Substitutions in an antibody Fv against Sinorhizobium ClpS

The target was ClpS from Sinorhizobium, the adapter that delivers substrates to the ATP-dependent Clp protease.

Target sequence: MSDNDAAAKPKIKTKPKLERPRLYKVMLVNDDYTPREFVVMVLKAVFHMSEETGYRVMMTAHKLGTSVVVVCARDIAESKAKEATELGKEAGFPLLFTTEPEE

Starting Fv: VH: QVQLQQPGAELVMPGASVKLSCKASGYTSTDAFMHWVKQRPGEGLEWIGEIYVYDGDTNDNQKFKGKATLTVDKSSSTAYMQLSSLTSEDSAVYYCARRELIFYDNDRKDYWGQGTSVTVSS VL: DIQMTQSPSSLSASLGGKVTITCKASQDIHNKLAWYQHKPGKGPRLLIHYATRLQPGIPSRFSGSGSGRDYSFSISNLEPVDIATYYCLQVLRGRTFGAGTKLELK

The site centred on an acidic loop, N30–D31–D32–Y33, flanked by a loop carrying P94 and L96 and by helices presenting R36, H62, K63 and L64. Target residues have no prefix here, while H: and L: mark the antibody's heavy and light chains, each numbered sequentially. All structures and outcomes below were predicted by computation, and none was measured.

In the starting model, H:R99 and L:R95 formed salt bridges with D32. The heavy chain also reached the helices, pairing H:D31 with R36, H:E50 with H62 and H:D57 with K63, while the light chain covered N30 and P94. Each mutant was made from the best design so far, the parent, and compared with it.

1. H:R108→K changed a CDR-H3 arginine that lay against D32 and Y33 and hydrogen-bonded to the D32 backbone. The mutant was predicted to associate with ClpS more readily, and it became the parent. The lysine kept only the Y33 contact, and H:F103 moved from Y33 to E37. A slimmer cation may have suited the space beside the loop, but the contacts alone did not explain the gain.

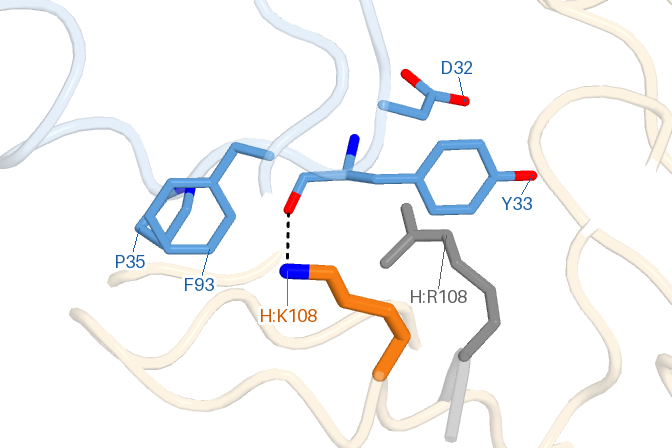
H:R108→K beside D32, Y33, P35 and F93, with the old side chain gray, the new one orange and target residues blue. Each close-up shows one of several predicted models, with close polar atoms joined by dashes; a bond that most other predictions lack is treated as absent in the text.

2. L:V91→N replaced a CDR-L3 valine that rested on D32 and bonded to N30 through its backbone. In short, the prediction was no real change in binding, so the parent stayed. Asparagine preserved both contacts and added a hydrogen bond to D32, which perhaps only repaid the cost of stripping water from the amide.

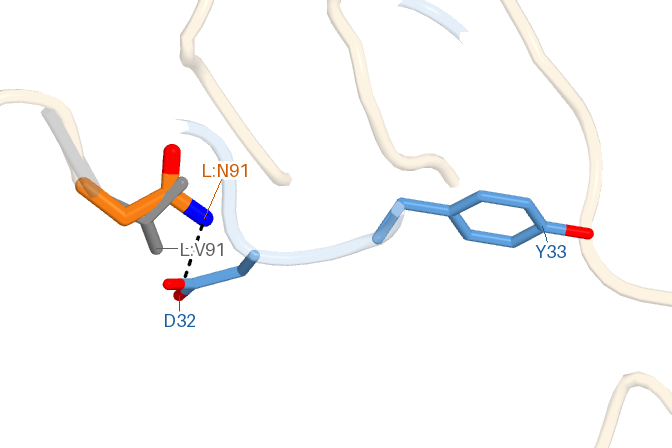
L:V91→N shown with target residues D32 and Y33.

3. H:Y52→L altered a CDR-H2 tyrosine that only grazed R36 and Y55 in this parent. The substitution appeared neutral for modelled binding and was not kept. Leucine brushed Y55 and M59 just as lightly, suggesting that neither side chain contributed much here.

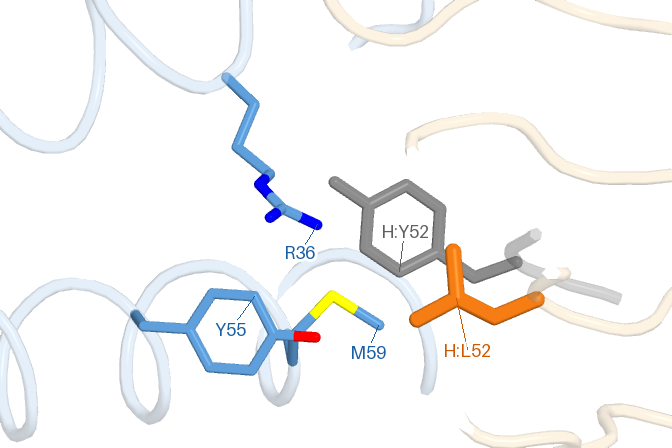
H:Y52→L near R36, Y55 and M59.

4. L:K32→R exchanged a CDR-L1 lysine that lay along N30 and D31, formed a salt bridge with D31 and hydrogen-bonded to the P94 backbone. The resulting interface was computed to bind far better, and the mutant became the parent. Arginine retained the salt bridge and the P94 bond while also bonding to the N30 backbone. Elsewhere, H:R99 gained a hydrogen bond to Y33 and H:F103 left E37. The broad guanidinium, which donates hydrogen bonds in several directions, probably helped by engaging the main chain of both target loops.

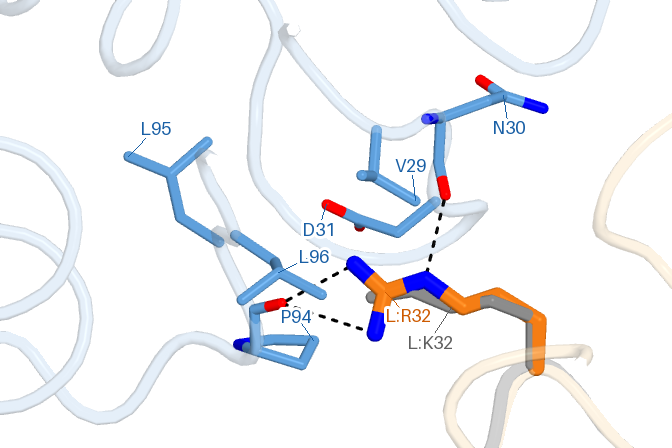
L:K32→R among V29, N30, D31, P94 and L96.

5. H:F33→N + H:Y52→R removed a CDR-H1 ring that sat against H62 and the tyrosine that skimmed R36. The predicted effect was much weaker binding, and the pair was dropped. No reliable bound arrangement emerged, so new contacts could not be read. Losing the aromatic contact with H62 or placing a cation near R36 could each have hurt, but the two were not separated.

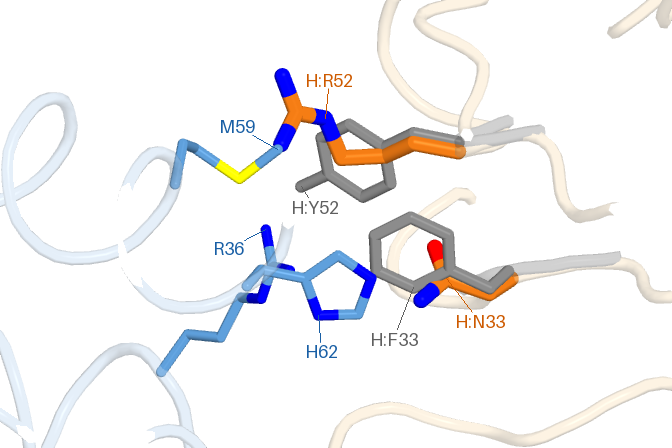
H:F33→N + H:Y52→R laid onto the parent's pose, with R36, M59 and H62.

6. H:D57→R reversed the charge of the CDR-H2 aspartate that paired with K63. With this substitution the Fv was expected to bind far less tightly, and the parent stood. The mutant could not be placed on the target with confidence. Most likely, an attraction to K63 had been turned into a repulsion.

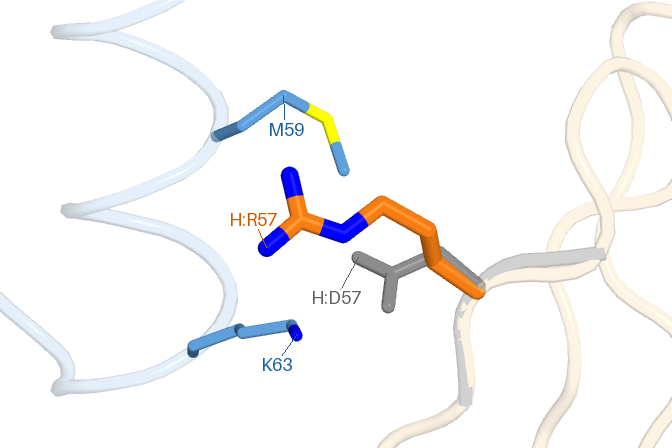
H:D57→R superimposed on the parent's pose, beside M59 and K63.

7. L:V91→N was tried again, now alongside L:R32, in a parent whose valine still leaned on D32. The mutant was predicted to associate about as readily as that parent and was not retained. Asparagine again hydrogen-bonded to D32. H:Y52 settled against R36 and H:F103 against E37 and F38, while H:R99 lost its bond to Y33. These exchanges apparently balanced out.

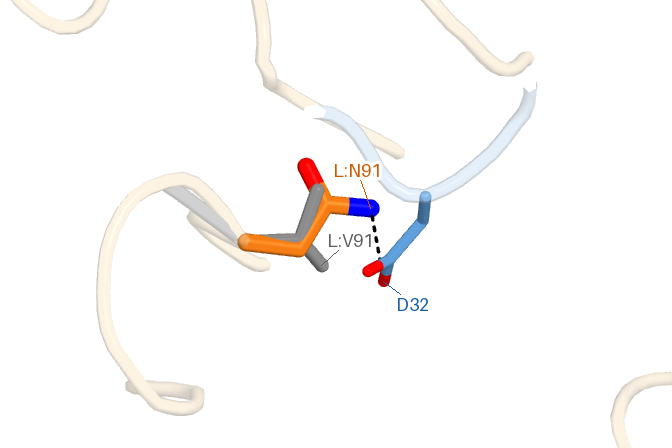
L:V91→N next to target residue D32.

8. L:R32→N + L:H49→S replaced the arginine that linked D31 with the N30 and P94 backbones, along with a framework histidine that touched Y33. The upshot was better predicted binding, and both substitutions were carried forward. Asparagine gave up the salt bridge and the P94 bond, but stayed against D31 and bonded to the backbones of N30 and D32. Serine scarcely reached Y33. H:L101 came to rest on D32 and Y33, H:Y52 met Y55, and H:R99 lost contact with Y33. A positive charge at L:32 thus seemed dispensable in this setting, and the smaller serine may have made room around Y33, though neither substitution could be credited alone.

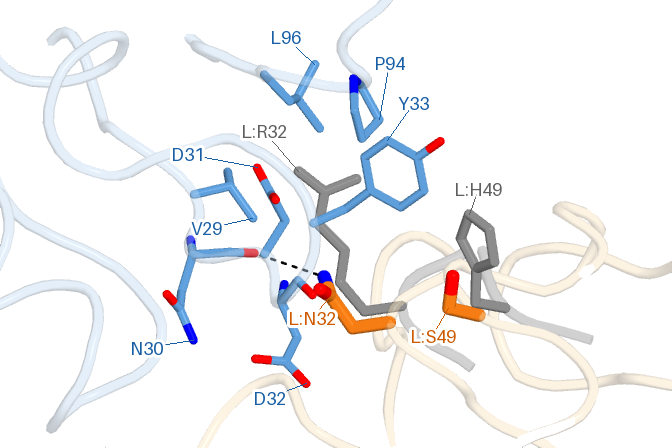
L:R32→N + L:H49→S with N30, D31, D32, Y33 and P94.

9. L:Y50→K changed a CDR-L2 tyrosine whose ring lay over D31 and P94. In the model this appeared to compromise binding, and the tyrosine stayed. Lysine reached P94 but not D31. L:N32 lost its bond to the D32 backbone and L:L92 its packing against N30, although H:L101 picked up R36. Despite the acidic loop nearby, a flexible, charged side chain was probably a poor partner for the nonpolar proline ring.

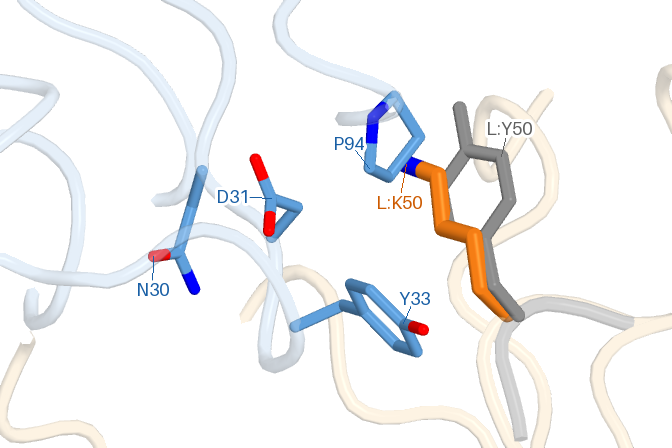
L:Y50→K near N30, D31, Y33 and P94.

10. H:K108→R + L:R93→N restored arginine where lysine now lay against Y33 and bonded to its backbone, and replaced a CDR-L3 arginine resting on L64. This interface was computed to bind far worse, and neither substitution was kept. H:R108 made only glancing contact with D32 and Y33, whereas L:N93 touched L64 and G65 and bonded to the L64 backbone. L:S49 and L:Y50 closed in on Y33, but H:F33 lost R36, H:Y52 lost Y55 and H:L101 lost D32. The result agreed with the earlier preference for lysine at H:108, although the light-chain substitution may have shared the blame.

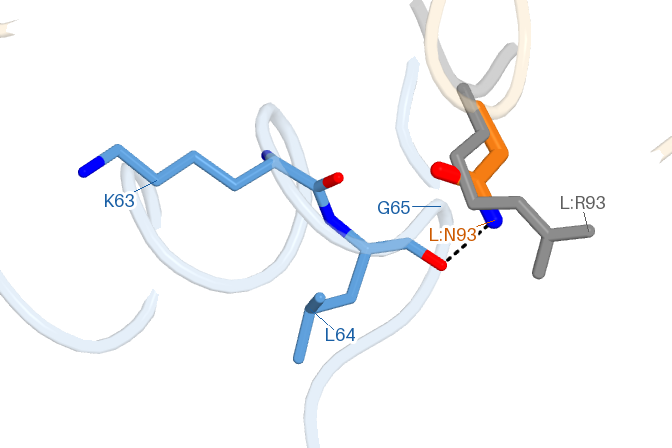
L:R93→N beside K63, L64 and G65.

11. L:L92→E put a carboxylate in place of a CDR-L3 leucine that nestled against N30 and G65 and bonded to N30 through its backbone. The predicted consequence was much weaker binding, so the leucine remained. The model found no trustworthy docking for the mutant. Plausibly, this snug spot could not accommodate a poorly solvated charge, especially a negative one so near the acidic loop.

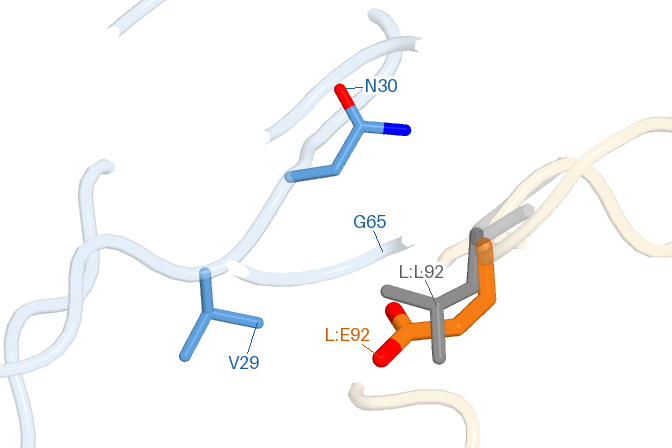
L:L92→E with V29, N30 and G65.

12. H:N59→Q + L:Y50→D lengthened a CDR-H2 asparagine that just reached K63 and replaced the tyrosine covering D31 and P94. The Fv was expected to bind far less tightly, and the pair was discarded. Neither new residue held a consistent contact, and L:N32 lost D31, H:F33 lost R36 and H:Y52 lost Y55. The aspartate was the likelier culprit, since it would uncover P94 and bring like charge toward D31, but it was not tested alone.

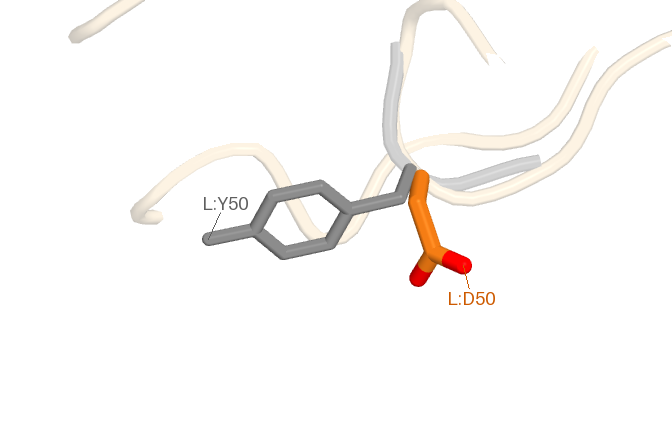
L:Y50→D with the parent laid onto the mutant's pose and no target residue close enough to draw.

13. H:R99→N + L:R53→I removed two arginines. The first, in CDR-H3, held D32 by a salt bridge and a bond to its backbone; the second, in CDR-L2, lay across Y33 and P94 and bonded to the G92 backbone. The mutant was predicted to associate less readily than the parent and was set aside. H:N99 made no lasting contact, and L:I53 kept only Y33. H:K108 traded its packing against Y33 for a salt bridge to D32, perhaps a partial compensation, and H:L101 also left Y33. Losing either arginine's polar contacts could have caused the decline.

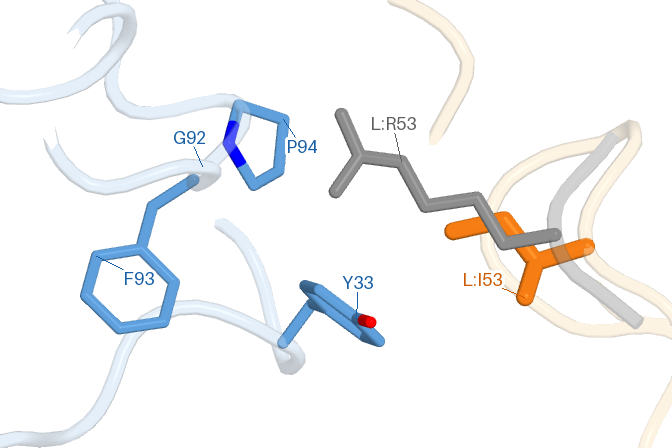
L:R53→I near Y33, G92, F93 and P94.

14. L:V91→L enlarged the valine that sat against D32 and made a backbone hydrogen bond to N30. Put briefly, predicted binding was worse, and the valine stayed. Leucine kept both contacts and H:K108 gained a bond to the D32 backbone, but L:Y50 lost D31, L:R53 lost P94 and H:F33 lost R36. Since the more compact asparagine had been tolerated, the extra bulk may have nudged the rest of the interface out of place.

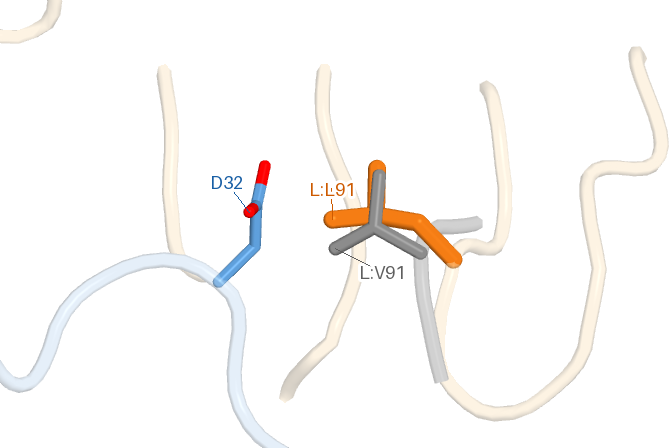
L:V91→L beside target residue D32.

15. L:Y50→L put an aliphatic side chain where the tyrosine met D31 and P94. The substitution appeared to leave computed binding about the same, and the parent was retained. Leucine lay against Y33 and P94, while the bonds from L:N32 to D32 and from L:R53 to G92 disappeared, as did the contact between H:Y52 and Y55. Set beside lysine and aspartate, this suggested that uncharged, hydrophobic cover for P94 mattered more than the aromatic ring itself.

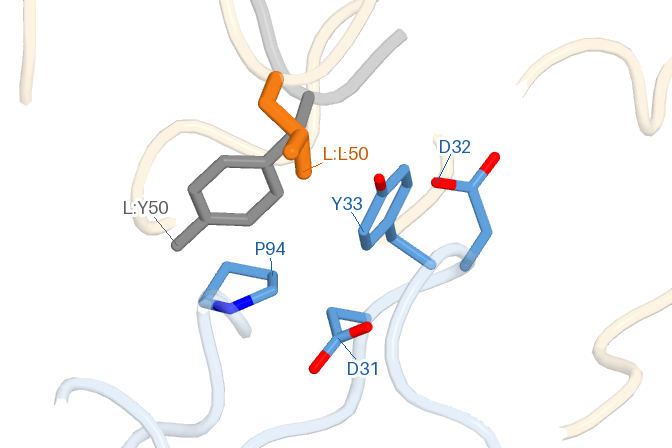
L:Y50→L with D31, D32, Y33 and P94.

16. H:F103→D replaced a CDR-H3 phenylalanine that by now only brushed P35. The interface was predicted to bind worse, and the substitution was not kept. Aspartate touched P35 equally lightly, but H:L101 lost D32 and Y33 and H:Y52 lost Y55, while H:I102 and L:R53 made new contacts with Y33. The direct contact did not explain the loss, so the charge may have acted by reshaping CDR-H3.

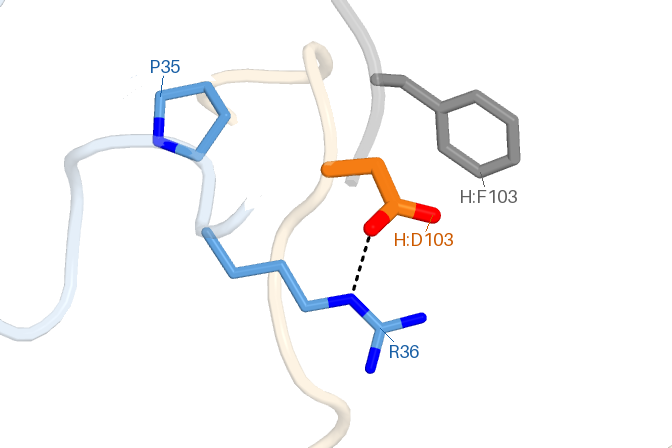
H:F103→D near P35 and R36.

The best design was mutant 8, which carried H:R108→K + L:K32→N + L:H49→S relative to the start, with L:32 having passed through arginine. It was predicted to bind far better than the starting Fv, and its interface was modelled with confidence.

Final Fv: VH: QVQLQQPGAELVMPGASVKLSCKASGYTSTDAFMHWVKQRPGEGLEWIGEIYVYDGDTNDNQKFKGKATLTVDKSSSTAYMQLSSLTSEDSAVYYCARRELIFYDNDKKDYWGQGTSVTVSS VL: DIQMTQSPSSLSASLGGKVTITCKASQDIHNNLAWYQHKPGKGPRLLISYATRLQPGIPSRFSGSGSGRDYSFSISNLEPVDIATYYCLQVLRGRTFGAGTKLELK

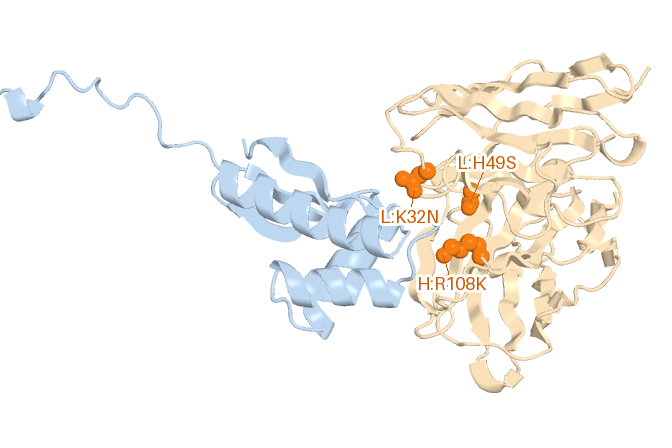
The whole final complex, with ClpS pale blue, the Fv pale orange and the side chains that differ from the start as orange spheres.

Overall, the predictions favored a binder that gripped the N30–Y33 loop by both its charges and its main chain. H:R99 and L:R95 paired with D32, the backbones of L:V91 and L:L92 bonded to N30, and H:L101 and H:K108 lay against Y33, with lysine preferred to arginine at H:108. At L:32, the better designs had a side chain that hydrogen-bonded to this loop's backbone, either arginine or, together with L:S49, asparagine. Around that core, the models favored a compact residue at L:91, leucine at L:92 and a hydrophobic side chain at L:50 over P94, where L:R53 also reached. On the helices, the best design kept H:D31, H:E50 and H:D57 opposite R36, H62 and K63, with the ring of H:F33 against R36, M59 and H62.

The predictions disfavored a positive charge facing K63, charge at L:50, acids at L:92 or H:103, and extra bulk at L:91. Replacing H:F33, H:R99, L:R53 or L:R93 also looked risky, though each was changed only as part of a pair. Charged side chains seemed most useful where they had a specific partner, and were best kept away from the nonpolar contacts bordering the acidic loop.